# Fitting a minibinder to a PemK/MazF toxin

A tryptophan near the end of the target's chain sits among aliphatic side chains, forming a hydrophobic patch where a strand and a helix of the binder meet. The target is a bacterial PemK/MazF family toxin from a type II toxin-antitoxin system, and its partner is an 80-residue minibinder. All structures and binding changes here are a computational model's predictions, not experimental observations.

Target sequence: MTSWEVYEADLGWGPHPVVVISHPARATRKEFVEILDCATQRATRPPQDHEVVLGQSDGLDWPTFCKCDCIYAVPRGELKKHRGNVALERRRQIVRTVISAHGWNAL

Starting design: NLNKLRLIGELPIDTYDGKFYLLRLFKDKNNKPYASLAPFGSDMEDKAEKLPVEEFAKKYPNFKDPAEGFLDLIDRMLNQ

Modelled complex:
Amino acid sequence: MTSWEVYEADLGWGPHPVVVISHPARATRKEFVEILDCATQRATRPPQDHEVVLGQSDGLDWPTFCKCDCIYAVPRGELKKHRGNVALERRRQIVRTVISAHGWNAL
Amino acid sequence: NLNKLRLIGELPIDTYDGKFYLLRLFKDKNNKPYASLAPFGSDMEDKAEKLPVEEFAKKYPNFKDPAEGFLDLIDRMLNQ
Repeated sequence: MTSWEVYEADLGWGPHPVVVISHPARATRKEFVEILDCATQRATRPPQDHEVVLGQSDGLDWPTFCKCDCIYAVPRGELKKHRGNVALERRRQIVRTVISAHGWNAL
Repeated sequence: NLNKLRLIGELPIDTYDGKFYLLRLFKDKNNKPYASLAPFGSDMEDKAEKLPVEEFAKKYPNFKDPAEGFLDLIDRMLNQ
């Protein structure tokens, strides 16, 4: 398990995609990993400011909102099925969206 | 002065017992980091003691790793 991998997880409302955003050195060894939550439903509207659309190039069967305002720490054992990796061109967009969604650009 | 701490992030933490906890990170005017911990969705979220992260890790050793991870994540994203 490393950064930018896409997994299925169930955080209490059924299996859905999550994106690992932990530093690679932590994602490979630590009990807890930081993840971004994804919507459970097909993305059928334009994304909001905190959302990035993932798709087949990221390992998902349909367009899916990655909710960049929803960071969780979860035990690595909660990540069940590997789906793929966030495409390289999308990773930078996700980082900028996370920073904006959490107000970290004002730090 | 603890009443001058600014909130820099919130992290819901899933634990194996099916309960979520809320970790909050703060910084003072000198960028010294502080953390607090409360059960997620509880009245204690706003009342939890804010401790320097070194003291936080001593008081809550099972949450030392998530606190370090969240600090590292924020720092990495801002320096990328």

The binder's first strand pairs with the target strand around Ala73, while its second helix runs from target Phe32 to that tryptophan, Trp104. Each mutant is made from, and compared with, the best design so far. Substitutions come in pairs, so their individual roles can only be inferred.

## The paired strands and the helix ends

The first mutant is P12I/M77F. In the binder's strand, Pro12 rests on target Tyr72 and shares a backbone hydrogen bond with Ala73. In its helix, Met77 contacts target Ile21, Val95, Ile99 and Trp104.

The mutant ranks better, and both substitutions are kept. Binder Ile12 adds a backbone hydrogen bond to target Ile71, plausibly using the amide hydrogen that proline lacks. The phenylalanine extends to target Trp4 and Val98. Better strand pairing, fuller packing or both could explain the gain.

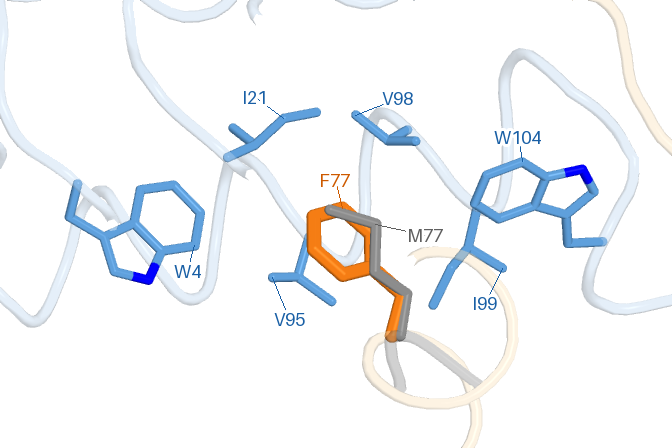
M77F among target Ile21, Val95, Ile99 and Trp104, with the old side chain gray, the new one orange and the target blue. These views use one predicted model apiece and draw its polar contacts as dashes; the text follows the consensus of the predictions, so the two can differ.

D14K/D65E changes two acids. Binder Asp14 pairs with target Ala73 but lies near the similarly charged Glu78, while binder Asp65 forms a salt bridge with target Arg26.

This version is predicted to bind better and becomes the best design so far. The lysine forms a salt bridge with target Glu78 and a hydrogen bond to the Asp10 backbone. The glutamate trades target Arg26 for the backbones of Glu31 and Phe32. Turning repulsion into attraction is a likely contributor.

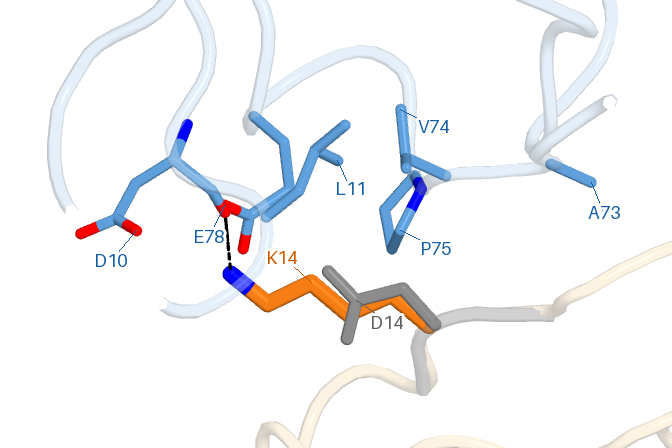
D14K beside target Asp10, Ala73 and Glu78.

K14H/Y16R replaces that salt-bridging lysine and binder Tyr16, a loop residue touching target Glu31, Phe32 and Pro75. The ranking hardly moves, so neither is kept. Histidine hydrogen-bonds to target Glu78, and arginine retains only Pro75. A polar partner for Glu78 may be enough.

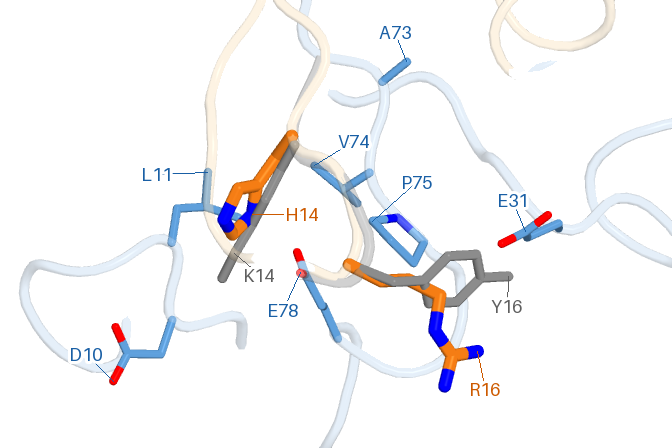
K14H/Y16R with target Glu31, Pro75 and Glu78.

In L11T/F20V, binder Leu11 starts against target Ile71, Tyr72 and Ala73, and binder Phe20, on the second strand, against the target's Leu11 and Tyr72. By the model, this mutant is less likely to bind. Threonine holds only target Ile71, adding a hydrogen bond to its backbone, and valine makes no lasting contact. The new bond probably cannot repay the lost hydrophobic packing.

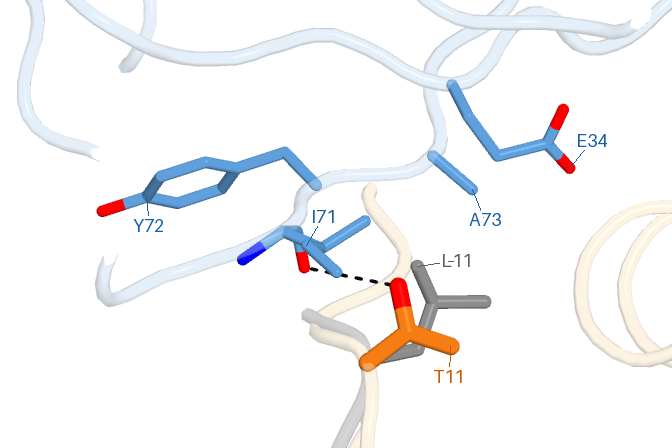
L11T beside target Ile71, Tyr72 and Ala73.

## Around target Trp104 and Phe32

F77L/L78Y alters the helix end, where binder Phe77 fills the hydrophobic patch and Leu78 touches target Trp104 and Leu107. It ranks worse. The new leucine loses target Ile21, while tyrosine keeps both neighbours and bonds to the Leu107 backbone. The patch may be underfilled, or the tyrosine awkwardly large.

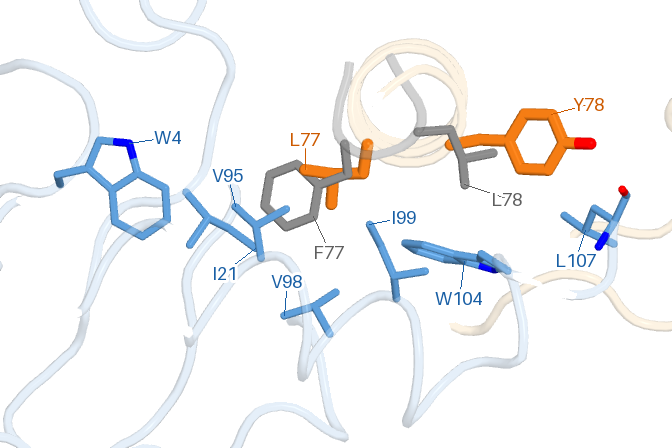
F77L/L78Y with target Ile21, Trp104 and Leu107.

F20M/I74D exchanges the binder's ring on target Leu11 and Tyr72, and its isoleucine on Trp104. Predicted binding is far worse. Methionine loses target Tyr72, and aspartate only grazes Trp104. Putting a charge against a hydrophobic surface is probably costly, because it sheds water without gaining a partner.

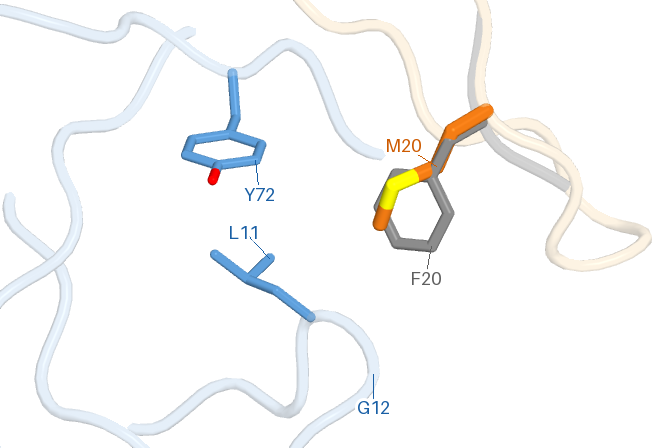
F20M near target Leu11, Gly12 and Tyr72.

G9V/P66T involves binder Gly9, a strand residue just within reach of target Trp104, and binder Pro66, which sits on target Phe32. The model makes this mutant far less likely to bind. Valine gains packing against Trp104, but binder Ile8 loses its backbone hydrogen bond to that residue, and threonine scarcely meets target Phe32. Crowding at the strand or a loosened helix start could be responsible.

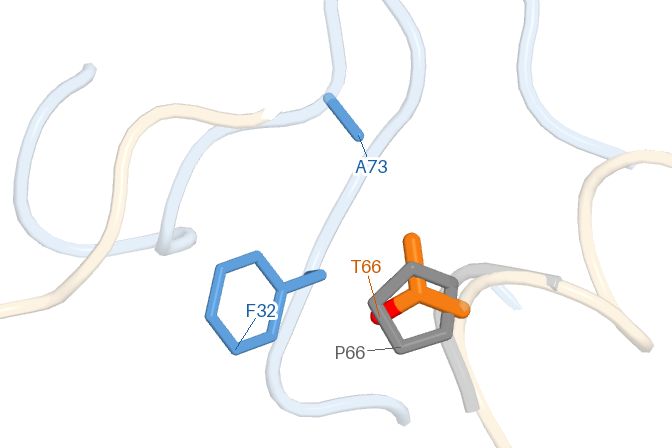
P66T beside target Phe32 and Ala73.

I74G/F77W changes two binder helix residues that both lean on target Trp104. The result ranks worse. Glycine offers almost no contact, and the new tryptophan reaches target Trp4 but leaves Trp104. Binder Leu73 also loses target Glu34 and Ile71. The helix may sit less snugly, and glycine tends to destabilize helices.

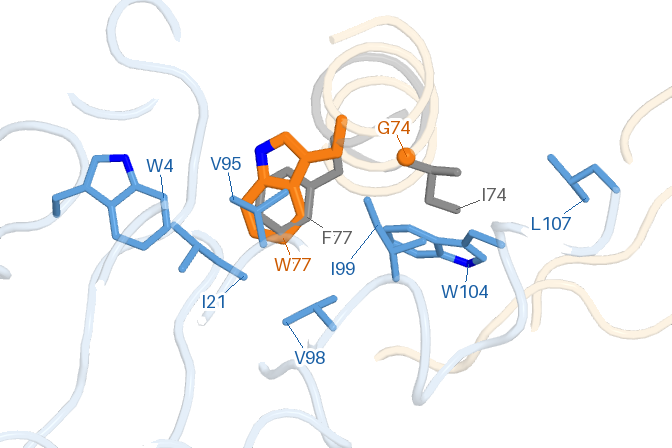
I74G/F77W among target Trp4, Ile21, Ile99 and Trp104.

L11D/I74M replaces the binder's leucine on target Ile71, Tyr72 and Ala73, along with its isoleucine on Trp104. It is predicted to bind far worse. Methionine still touches target Trp104. Aspartate bonds to the target's Ala73 backbone but gives up the packing and approaches Glu34, suggesting a penalty from both repulsion and lost hydrophobic contact.

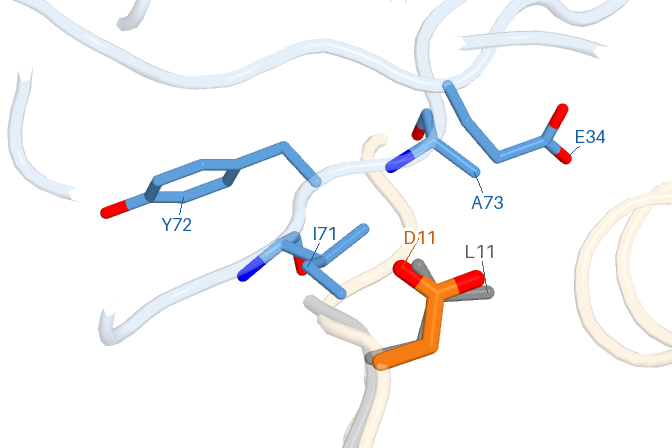
L11D with target Glu34, Ile71 and Ala73.

I8F/I12G changes two strand residues: binder Ile8, against target Leu107, and binder Ile12, against target Tyr72. This pair ranks worse. The backbone hydrogen bonds survive and phenylalanine adds packing on target Trp104, but glycine has no side chain for Tyr72. That gap, or a floppier strand, may explain the decline.

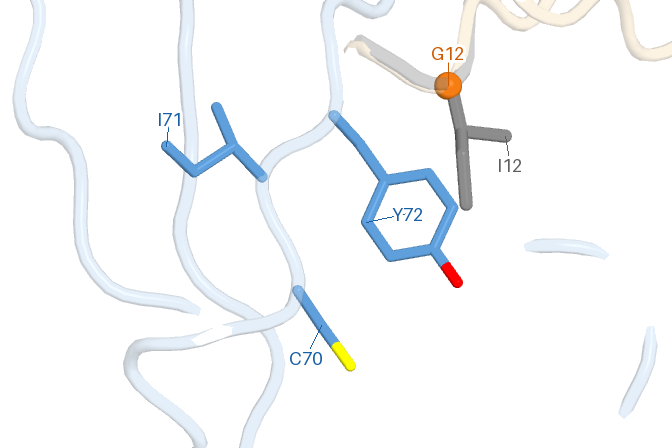
I12G beside target Cys70, Ile71 and Tyr72.

## Along the helix face

Next is E65Q/L73Y. Binder Glu65 contacts target Lys30, Glu31 and Phe32, while binder Leu73 lies against target Ile21, Glu34 and Ile71. Binding becomes less likely, by the model. Glutamine keeps only the bond to target Phe32, and tyrosine touches Ile21 and Trp104. Binder Arg76 and Phe77 both lose their hold on target Ile21, as though the larger ring displaces the helix.

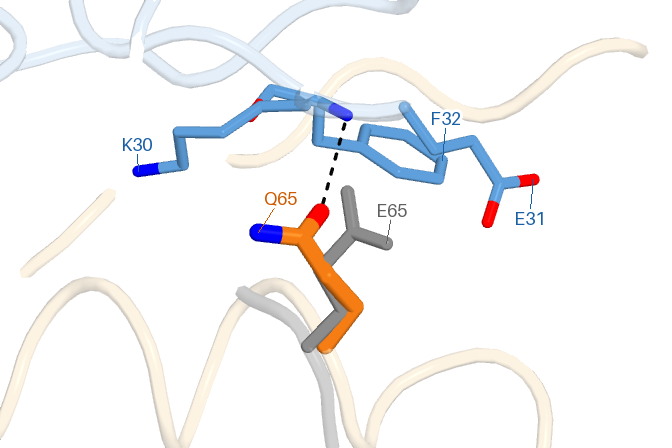
E65Q near target Lys30, Glu31 and Phe32.

G69A/R76A replaces binder Gly69, which skims target Arg26 and Glu34, and binder Arg76, which bonds to the target's Ile21 and Ser22 backbones and rests on His23. The ranking is about level, and the best design so far stands. Binder Ala69 meets target Arg26, while the arginine's hydrogen bonds disappear. Either they matter little or the helix-friendly alanine at 69 compensates.

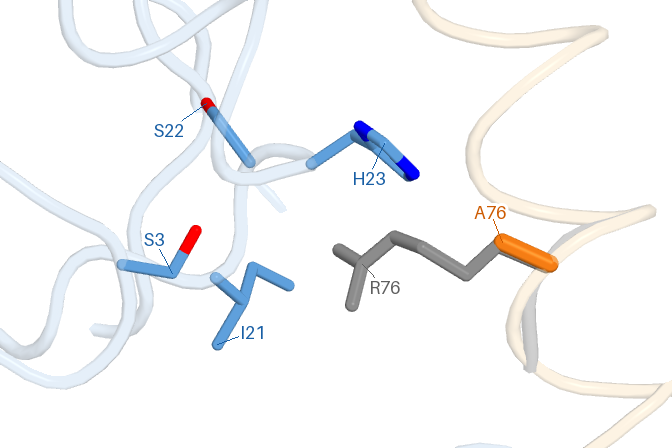
R76A with target Ile21, Ser22 and His23.

F70E/I74L alters binder Phe70 and Ile74, a helical turn apart and both against target Trp104. It ranks far worse, and the model cannot place the binder reliably, so there are no new contacts to interpret. Replacing an aromatic ring with a charge at this hydrophobic surface is a plausible cause.

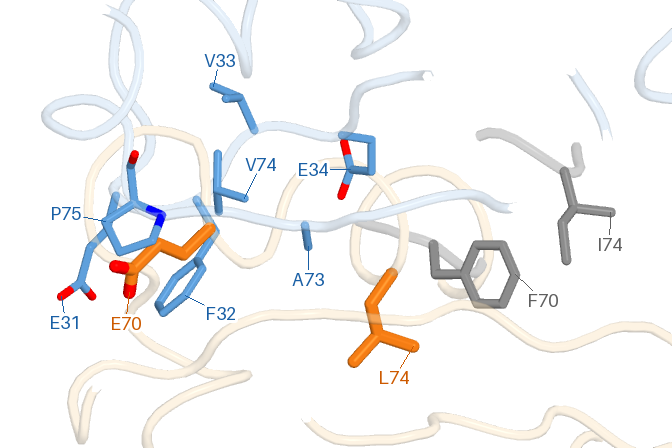
F70E/I74L laid onto the earlier design's pose, with target Phe32, Glu34 and Ala73.

P66V/I74V puts valine in place of the binder's proline on target Phe32 and its isoleucine on Trp104. The mutant is predicted to bind worse. Both contacts persist, so they do not explain the result, though valine's modest helix preference might contribute.

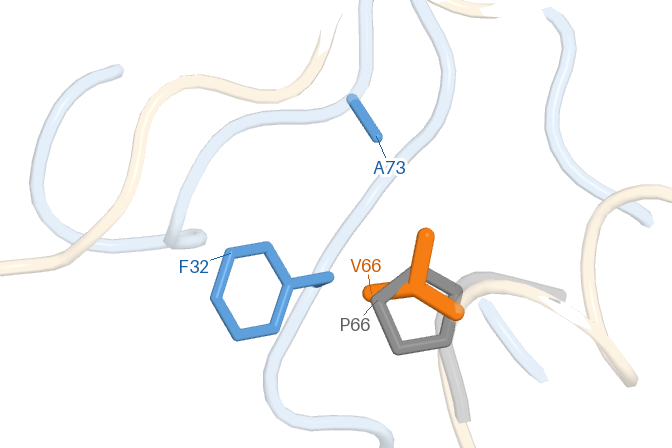
P66V beside target Phe32 and Ala73.

## The loop, the strand and their helix neighbours

Y16Q/E68Q replaces the binder's loop tyrosine, on target Glu31, Phe32 and Pro75, and a helix glutamate at the fringe of target Arg26. Predicted binding is essentially unchanged, and neither is retained. Binder Gln16 preserves the hydrogen bond to target Glu31 and the contact with Pro75, suggesting that the ring is optional.

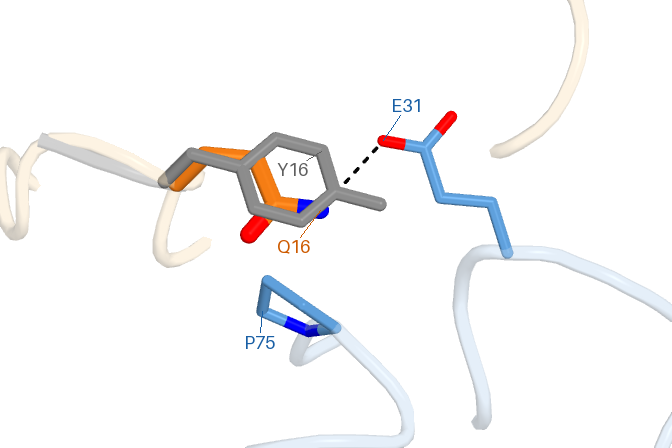
Y16Q with target Glu31 and Pro75.

I12T/Y16F changes the same tyrosine and the binder's isoleucine on target Tyr72. It ranks about the same and is also set aside. Threonine, branched like isoleucine, maintains the strand pairing and the Tyr72 contact. Phenylalanine keeps the loop's packing without the hydrogen bond to target Glu31, so that bond looks optional too.

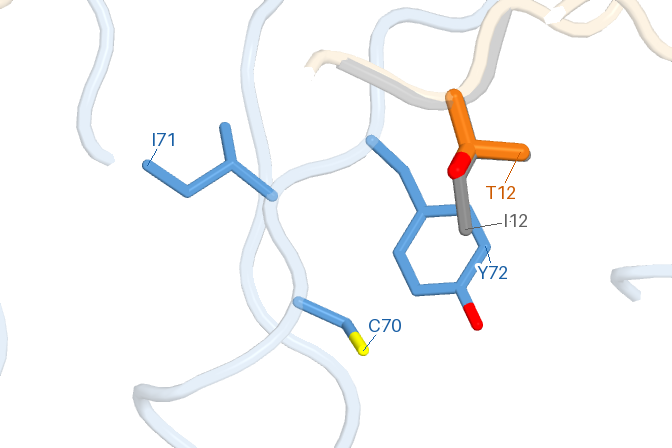
I12T beside target Cys70, Ile71 and Tyr72.

L11W/F70I enlarges the binder residue on target Ile71, Tyr72 and Ala73, and shrinks one on Trp104. By the model, binding is far less likely. The new tryptophan touches only target Ile71, and isoleucine loses Trp104. Both remain hydrophobic, so shape appears to matter as well.

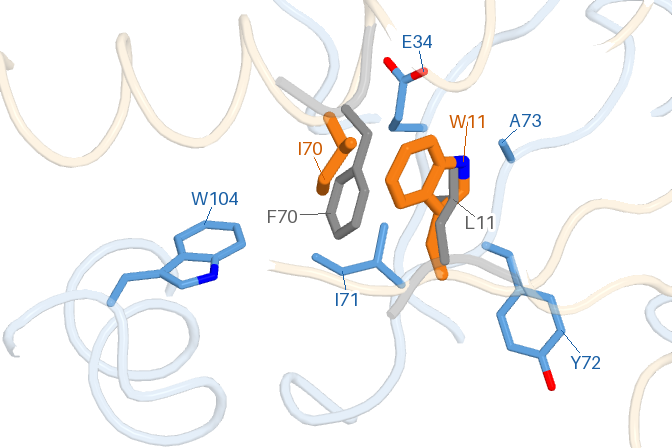
L11W/F70I among target Ile71, Tyr72, Ala73 and Trp104.

## The edges of the helix

E65Y/R76Y replaces binder side chains that bond to the target backbone, the glutamate at Glu31 and Phe32 and the arginine at Ile21 and Ser22. The mutant ranks about equally and is not carried forward. Binder Tyr65 makes little contact, while Tyr76 bonds to target Trp4 and lies along Ser22, His23 and Pro24. These edges seem tolerant, although gains and losses could cancel.

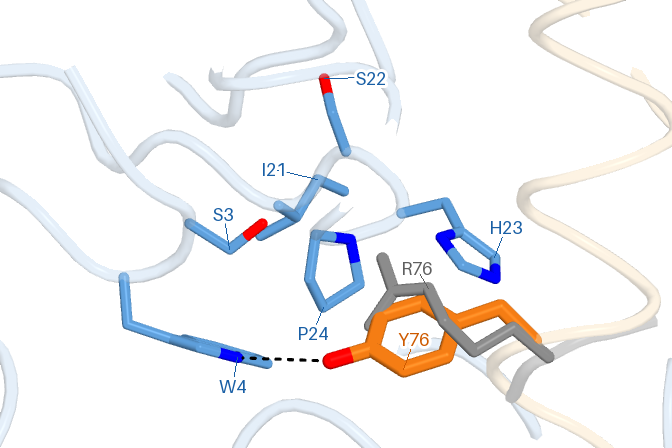
R76Y with target Trp4, Ser22, His23 and Pro24.

E65D/L78V shortens the binder's glutamate beside target Lys30 and Glu31, and its leucine on Trp104 and Leu107. It is predicted to bind about as well, leaving the best design so far in place. Aspartate restores the salt bridge to target Arg26, while valine hardly reaches either of the leucine's partners. This hints that D14K mattered more than D65E earlier, without isolating it.

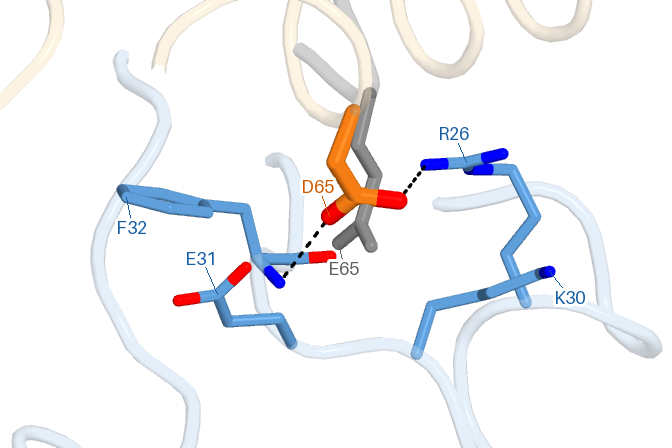
E65D near target Arg26, Glu31 and Phe32.

## What the target wants

The best design overall is the second mutant, which carries P12I/D14K/D65E/M77F and ranks far better than the start.

Final sequence: NLNKLRLIGELIIKTYDGKFYLLRLFKDKNNKPYASLAPFGSDMEDKAEKLPVEEFAKKYPNFKEPAEGFLDLIDRFLNQ

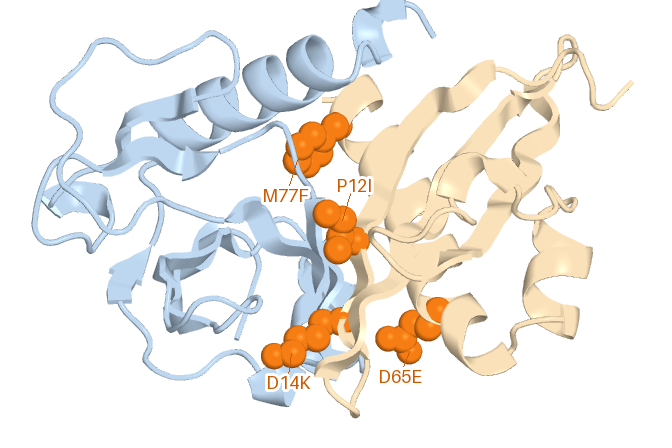
The final complex, with the target pale blue, the binder pale orange and the side chains that differ from the start as orange spheres.

The predictions favor a binder strand paired with target Ile71 and Ala73. On the binder, that means leucine at 11, isoleucine or threonine at 12 and phenylalanine at 20, together covering target Tyr72. Binder position 14 suits a partner for target Glu78, such as lysine or histidine.

They also favor a closely fitted hydrophobic helix face, with binder Phe70, Leu73, Ile74 and Phe77 covering the patch around target Trp104 and Ile21. Binder Pro66, on target Phe32, and binder Gly9, beside target Trp104, are best left alone. Binder positions 16, 65 and 76 appear more forgiving.

The changes to avoid, as far as paired substitutions can show, are acids at binder positions 11, 70 and 74, glycine in place of a packing side chain, and resizing the central hydrophobic residues, even when the replacement is hydrophobic too.